Scientist: The target is a CULT domain-containing protein from Laribacter, possibly just one domain of it: MHPSDFAQNCAGCRGEIPSPELQLVRTESRLTGWAGLSQDVHEARIETHEPSMMYRYCNDMCFRQDVAMLQIRHGWRHLFPHPAHPVATCSYCGAMVFRTHSHLAWLLLPANAPVAEHYDLGRAESPLLVAITCLSPECMQQHALLWSYAESGISLQVP

The starting minibinder is: MRRYKRLEGKTLRDIFREMLEALNFNEELVNELFRDWRRDNRGPDADDSEPTPEDRAEFAVDLAKLMLLAFEYYAGENYGIDL

In silico complex, binder last:
């Protein structure tokens, strides 16, 4: 599926989406409020900056059907990091990431609402954190290259 | 089955130092973490003012907590050790 088609069609079922329920958004991000080692995660928050909608889905089922292809399209090996943990593994390169420092976050959000400037964790409206990727120039460059292959129809297989 | 690194006689101190090397943990990174901390805890315009002794003390406490969490994460992910 061509990347421009992801903006128009459901990435899961490939159908046209007159009323999508979900969007997968890439955003520059940091985690704040994490400092309570023994406290509930509801005081932590995910900050967003300059979000871009990357994929639309009819509903959660369509998203779940697309997960394996998301991993192939982006070369992601590590999905669904703990949303409130200040340390994570980059989904692409495997490097250890301090989430208190700028990184990319890939958030599954309601498609029919604006992306908020932050999301308080532990609330019912909390986004699903799908992936974390580094902002290192090398990681970003390799990630963009994999996306370019997907646009050309060349499939990259995860081993 | 996870592919954990072999301990090979390493102490926890050895693993911690290994983590610091993997992170390239140095003064530059600490300064970046401090800038981020000040923005988060003092506001988006924090860079327009000089850090106070209170900023540095609070950051030091939070950095210590962050490094503990990083060590627990690193040991678990690479060695299967539950600290």
């Amino acid at each position: 599926m061509h990347p421009s088609d992801f903006a128009q069609n459901c990435a899961g079922c490939r159908g046209e989406i007159p009323s999508p329920e979900l969007q997968l958004v890439r955003t520059e991000s940091r985690l704040t409020g994490w400092a309570g080692l023994s406290q509930d995660v509801h005081e932590a928050r995910i900050e967003t900056h300059e979000p871009s909608m990357m994929y639309r889905y009819c509903n959660d089922m369509c998203f779940r059907q697309d997960v394996a292809m998301l991993q192939i399209r982006h070369g992601w090996r590590h999905l669904f990091p703990h949303p409130a943990h200040p340390v994570a593994t980059c989904s692409y390169c495997g490097a250890m990431v301090f989430r208190t420092h700028s990184h990319l976050a890939w958030l599954l959000l309601p498609a029919n609402a604006p992306v908020a400037e932050h999301y308080d964790l532990g609330r019912a409206e909390s986004p699903l954190l799908v992936a974390i990727t580094c902002l290192s120039p090398e990681c970003m460059q390799q990630h963009a290259l994999l996306w370019s292959y997907a646009e050309s129809g060349i499939s990259l297989q995860v081993p | 089955m996870r592919r954990y690194k072999r301990l090979e006689g390493k102490t926890l101190r050895d693993i911690f130092r290994e983590m610091l090397e993997a992170l390239n943990f140095n003064e530059e990174l600490v300064n970046e973490l401090f800038r981020d901390w000040r923005r988060d805890n003092r506001g988006p315009d924090a860079d327009d003012s000089e850090p106070t002794p209170e900023d540095r003390a609070e950051f030091a406490v939070d950095l210590a907590k962050l490094m503990l969490l990083a060590f627990e994460y690193y040991a678990g992910e690479n060695y299967g050790i539950d600290l």

Where do they meet?

Colleague: Three binder helices cover the target's strand residues Met96 and Phe98, flanked by Arg30, His101 and the stretch from His85 to Thr89. All structures and outcomes here are computed, and none is confirmed by experiment. Each mutant is compared with the baseline, the best binder so far.

Scientist: Binder Leu29, Asp36 and Tyr74 touch target Phe98, His101 and Met96, respectively. With p.Leu29Thr, p.Asp36Ser and p.Tyr74Arg, is the binder predicted to be less sticky?

Colleague: Yes, far less, with no reliable binding pose. Losing hydrophobic cover and Asp36's hydrogen bond could both matter, but their effects are inseparable.

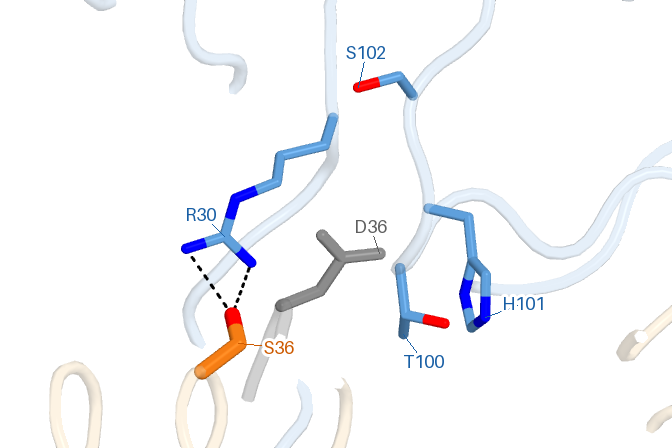
The p.Asp36Ser substitution near target Thr100 and His101, with the old side chain gray, the new one orange and target residues blue. The close-ups each come from a single predicted structure, whose polar contacts are dashed; the text counts only contacts that most of the models share.

Scientist: Asp40, in helix 2, forms a salt bridge with target Arg30 and touches Thr32. Does p.Asp40Phe leave affinity intact?

Colleague: No, predicted affinity drops sharply. The ring lies against target Thr32 and Gly33, which apparently cannot replace the charge pairing.

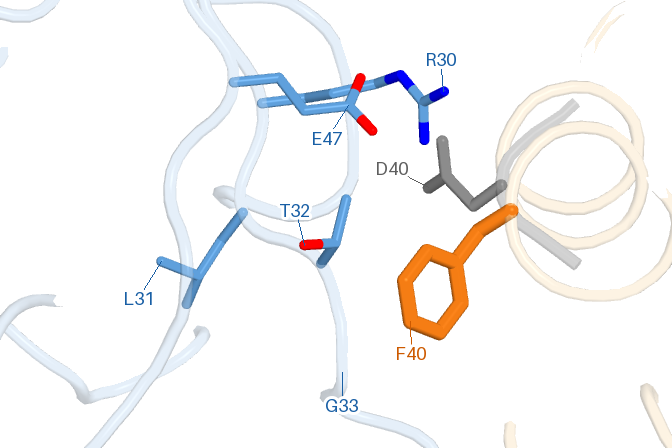
The p.Asp40Phe substitution near target Arg30, Thr32 and Gly33.

Scientist: Binder Arg39 sits near target Arg30, positive beside positive. Does p.Arg39Gln push affinity up or down?

Colleague: Neither, as modelled. Glutamine only grazes Arg30, and the repulsion it removes probably costs little.

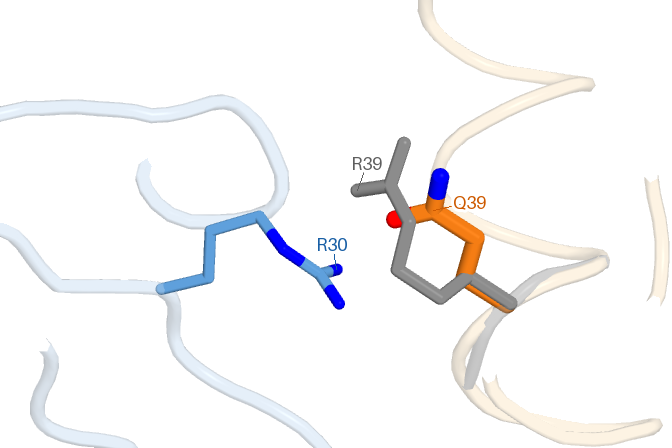
The p.Arg39Gln substitution near target Arg30.

Scientist: Ala22, in helix 1, has no lasting target contact. Is p.Ala22Asn an improvement?

Colleague: Yes, a predicted improvement, and it becomes the baseline. Asparagine rests against target Ala95 and Met96 and hydrogen-bonds to Met96's backbone. Its short amide seems suited to the strand's exposed polar groups.

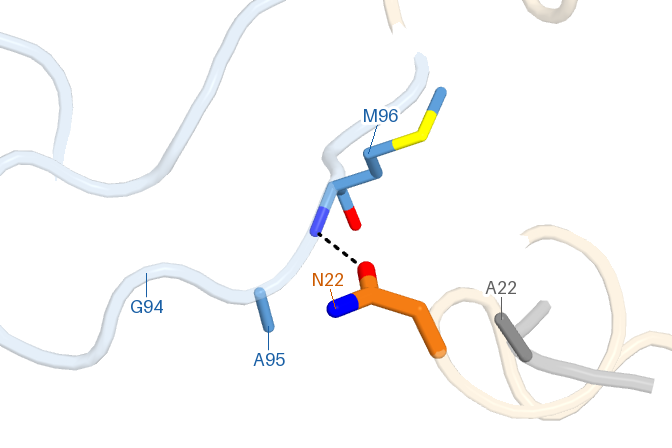
The p.Ala22Asn substitution beside target Gly94, Ala95 and Met96.

Scientist: Back to Asp40 and its salt bridge with target Arg30. Is p.Asp40Asn a gain or a loss?

Colleague: A large predicted loss. Asparagine hydrogen-bonds to Arg30 and touches target Thr32. Since its shape resembles aspartate's, the missing charge is the likely cause.

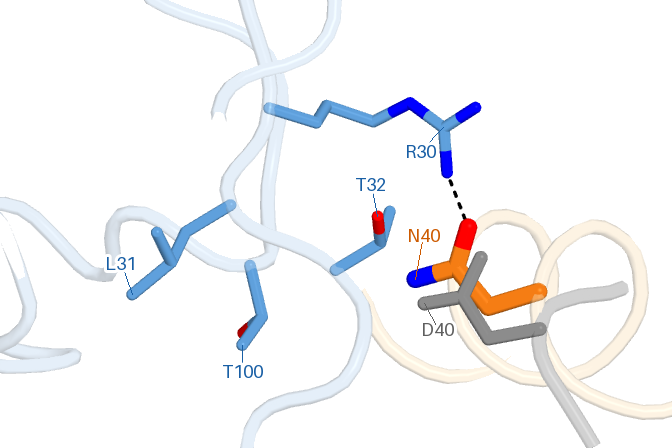
The p.Asp40Asn substitution near target Arg30 and Thr32.

Scientist: Leu23 covers target Met96 and Phe98, Glu32 hydrogen-bonds to target His101, and Leu69 touches target Trp34 and Pro86. Are p.Leu23Gln, p.Glu32Ile and p.Leu69Tyr together likely to harm binding?

Colleague: Yes, the prediction is worse. Tyr69 adds target His85, but Gln23 loses Phe98, and both Ile32 and binder Asn22 lack their former hydrogen bonds. Those losses may outweigh the addition.

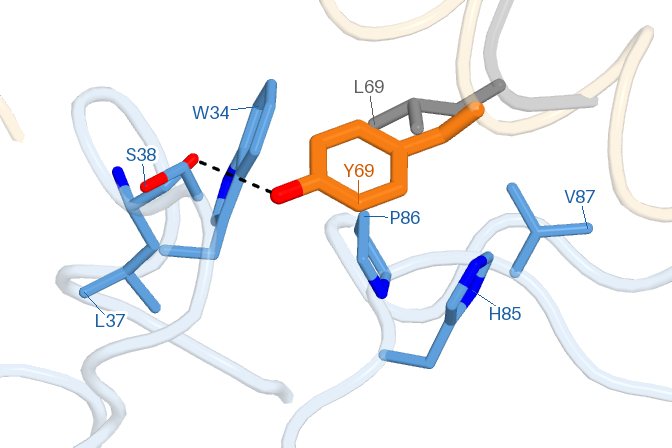
The p.Leu69Tyr substitution near target Trp34, His85 and Pro86.

Scientist: Ala57, in helix 3, makes no consistent target contact. Does p.Ala57Glu make the binder less sticky?

Colleague: No, about equally sticky in the prediction. Glutamate also stays clear of the target, presumably leaving its charge in water.

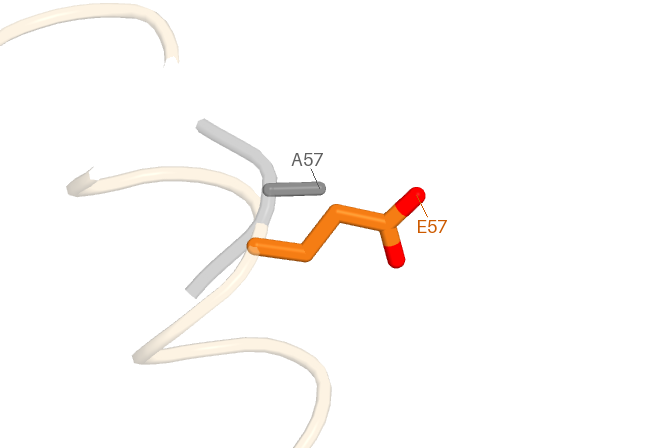
The p.Ala57Glu substitution, with no target residue close enough to draw.

Scientist: Glu54, on that helix, also lacks a regular partner. Does affinity survive p.Glu54Gln?

Colleague: Yes, computed affinity is essentially intact. Glutamine finds no partner either, so this charge looks dispensable.

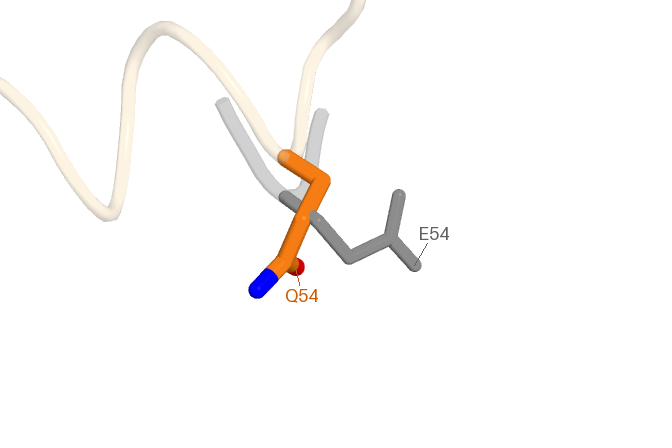
The p.Glu54Gln substitution, with no target residue within drawing range.

Scientist: Leu33 touches target Phe98, Lys65 touches target Gly36 and Leu37, and Ala70 brushes target Val87, Met96 and Phe98. Which way do p.Leu33Lys, p.Lys65Ala and p.Ala70Gln push affinity?

Colleague: Far down, by prediction, and no dependable pose emerges. Long polar side chains may be ill suited to that hydrophobic patch, though no substitution is isolated.

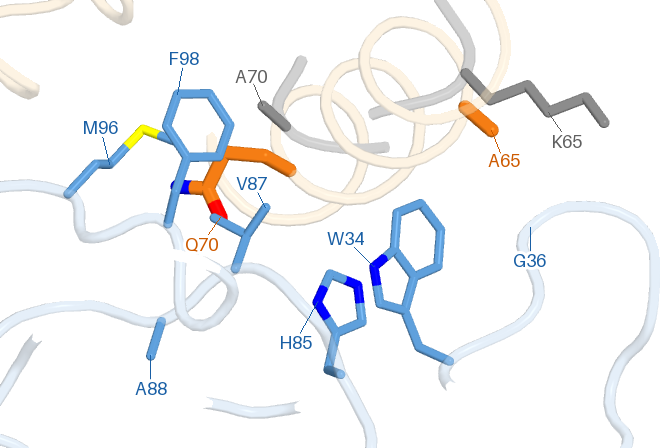
The p.Ala70Gln and p.Lys65Ala substitutions overlaid on the baseline pose, near target Gly36, Val87, Met96 and Phe98.

Scientist: Does p.Asp40Gln, at the salt bridge to target Arg30, improve on the baseline?

Colleague: No, it's a predicted step backward. Glutamine touches target Thr32, while binder Asp36 takes over the salt bridge. That may explain why it suffers less than the other uncharged replacements.

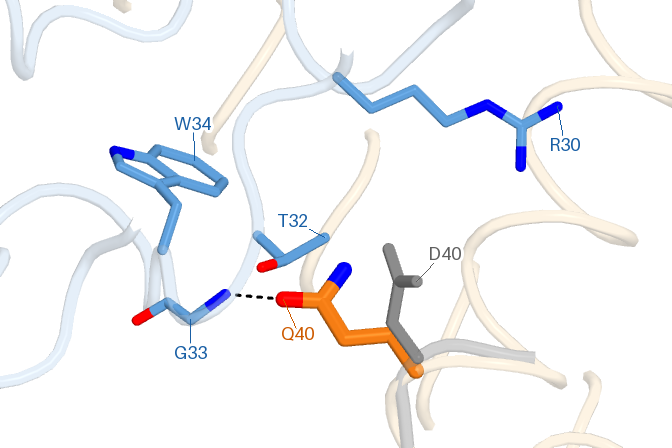
The p.Asp40Gln substitution near target Arg30 and Thr32.

Scientist: Leu33 and Ala70 border target Phe98. Tyr73 lies against target His85, Val87 and Ala88 and hydrogen-bonds to Thr89. Are p.Leu33Val, p.Ala70Gly and p.Tyr73Ser a gain or a loss?

Colleague: A modelled loss. Val33 keeps Phe98 and adds target His101, while Gly70 makes only faint contact. Ser73 still bonds to Thr89 but loses the ring's packing, and binder Asn22 loses its backbone bond. Either loss could contribute.

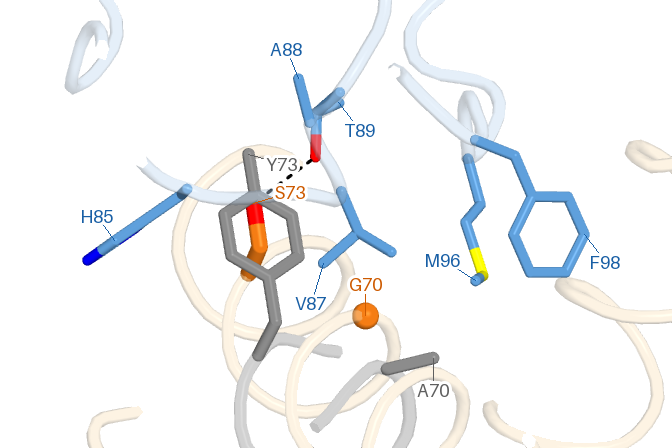
The p.Tyr73Ser and p.Ala70Gly substitutions near target His85, Val87, Thr89 and Met96.

Scientist: Leu23 covers target Met96 and Phe98, Asp36 bonds to target His101, and Leu66 touches target Trp34, Pro86 and Phe98. Are p.Leu23Phe, p.Asp36Glu and p.Leu66Arg likely to be harmful?

Colleague: Yes, severely so in the prediction, which finds no convincing pose. All three add bulk, and arginine brings charge among hydrophobic residues, so crowding or charge burial is plausible.

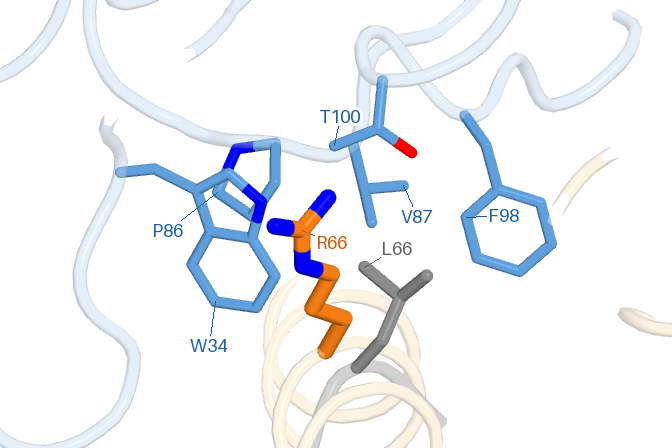
The p.Leu66Arg substitution overlaid on the baseline pose, near target Trp34, Pro86 and Phe98.

Scientist: Leu29, in helix 2, leans on target Phe98. Is the p.Leu29Glu mutant less sticky?

Colleague: No, it's predicted to be about as sticky, so the baseline stays. Glutamate still touches Phe98 and hydrogen-bonds to target His101. Perhaps its carbon stem supplies the packing while its charged tip finds a polar partner.

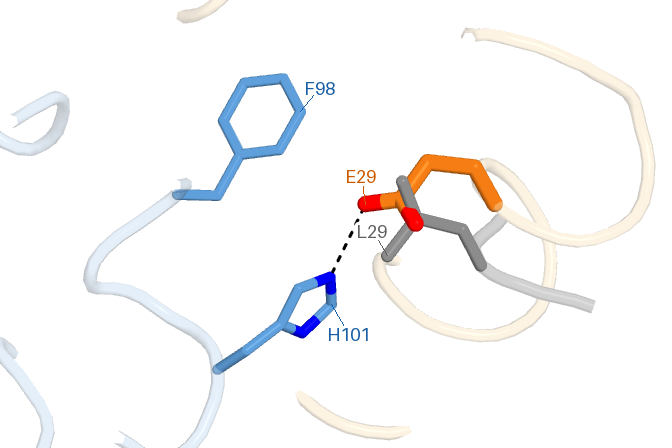
The p.Leu29Glu substitution beside target Phe98 and His101.

Scientist: Leu23 covers target Met96 and Phe98, Leu69 meets target Trp34 and Pro86, and Tyr73 spans target His85 to Thr89. Do p.Leu23Ala, p.Leu69Ile and p.Tyr73Phe leave affinity intact?

Colleague: Predicted affinity actually increases, and all three enter the baseline. Ala23 keeps both partners, Ile69 moves to target Leu37, and Phe73 keeps the ring contacts without the Thr89 hydrogen bonds. Binder Asn22 gains a bond to target Gly94's backbone, while binder Phe25 and Ala70 settle onto Phe98 and Met96, respectively. The fit may be snugger, but no single substitution can take the credit.

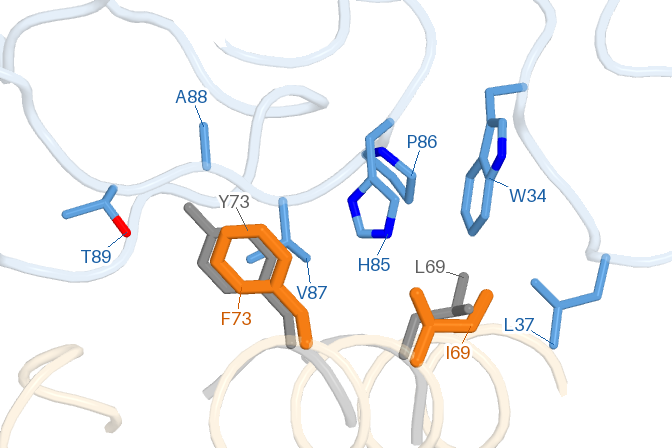
The p.Tyr73Phe and p.Leu69Ile substitutions near target Leu37, His85, Val87 and Ala88.

Scientist: Asn41 skims target Ala35, Ile69 touches target Leu37, and Phe73 covers target His85, Val87 and Ala88. Do p.Asn41Leu, p.Ile69Tyr and p.Phe73Val send affinity up or down?

Colleague: Down, as computed. The pose shifts: Tyr69 hydrogen-bonds to His85, Val73 touches target Met96 instead, and Leu41 has no stable contact. Binder Asn22 loses both backbone bonds, which the new contacts apparently cannot offset.

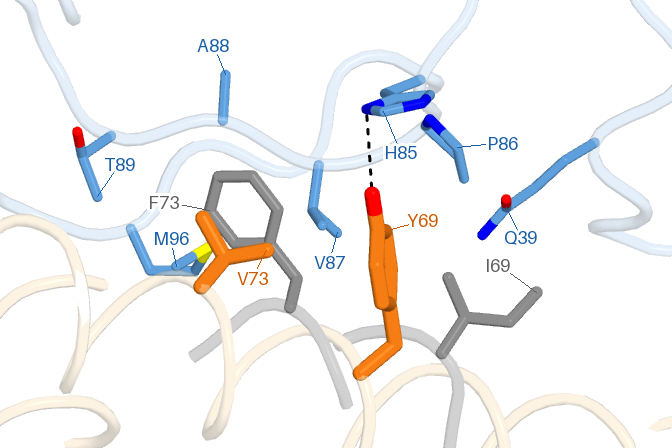
The p.Phe73Val and p.Ile69Tyr substitutions near target Gln39, His85, Val87 and Met96.

Scientist: Met19 rests on target Met96, Leu33 now only grazes target Phe98, Thr100 and His101, and Phe73 covers target His85, Val87 and Ala88. Do p.Met19Trp, p.Leu33Tyr and p.Phe73Val beat the baseline?

Colleague: No, they're a large predicted step backward, without a trustworthy pose. Two new rings might crowd the interface while valine leaves a gap.

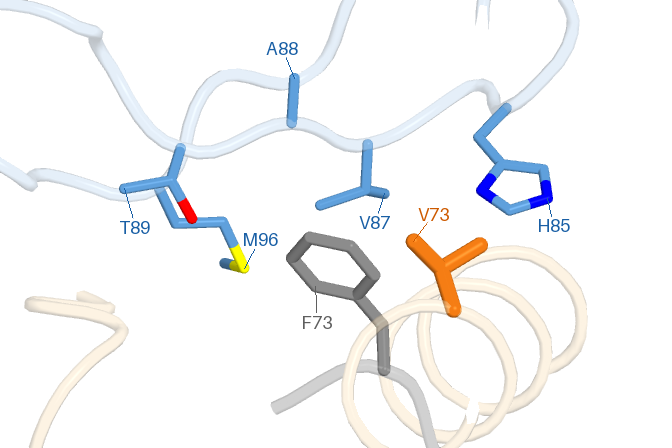
The p.Phe73Val substitution near target His85, Val87 and Ala88.

Scientist: Ala23 sits against target Met96 and Phe98. Is p.Ala23Val a gain or a loss?

Colleague: A predicted loss. Valine keeps both contacts, but binder Asn22 loses target Gly94 and Ala95, and binder Phe25 leaves Phe98. Leucine fits here in earlier baselines, so branching close to the backbone may matter more than size alone.

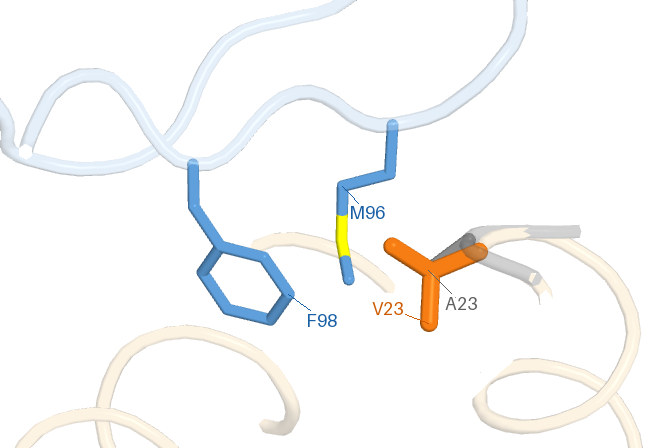
The p.Ala23Val substitution beside target Met96 and Phe98.

Scientist: Which design is best overall?

Colleague: The one carrying p.Ala22Asn, p.Leu23Ala, p.Leu69Ile and p.Tyr73Phe. It has a confidently modelled interface and is predicted to bind far better than the start: MRRYKRLEGKTLRDIFREMLENANFNEELVNELFRDWRRDNRGPDADDSEPTPEDRAEFAVDLAKLMLIAFEFYAGENYGIDL

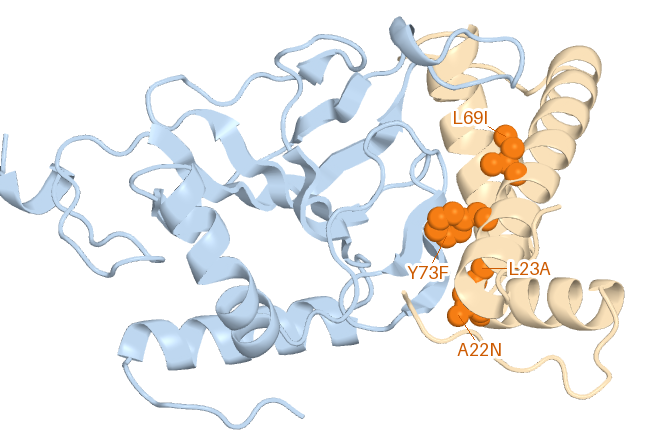
The final complex, with the target pale blue, the binder pale orange and side chains that differ from the start as orange spheres.

Scientist: So what does this target want from a binder?

Colleague: The predictions favor hydrophobic cover over target Met96 and Phe98, supplied by binder Met19, Ala23, Phe25, Leu66, Met67, Ala70 and Tyr74. Around it, they favor Asn22 bonding to the target's Gly94 and Met96 backbone, negatively charged Asp40 opposite target Arg30, and an aromatic ring at binder position 73. The best design also keeps Asp36 bonded to target His101 and has Ile69 against target Leu37, though neither is tested alone. Binder positions 29, 39, 54 and 57 tolerate the changes tried.

They disfavor removing Asp40's charge or putting valine at binder position 23. Less certainly, since the evidence comes from combined substitutions, they argue against shrinking position 73 or pushing bulky or charged side chains into the hydrophobic center.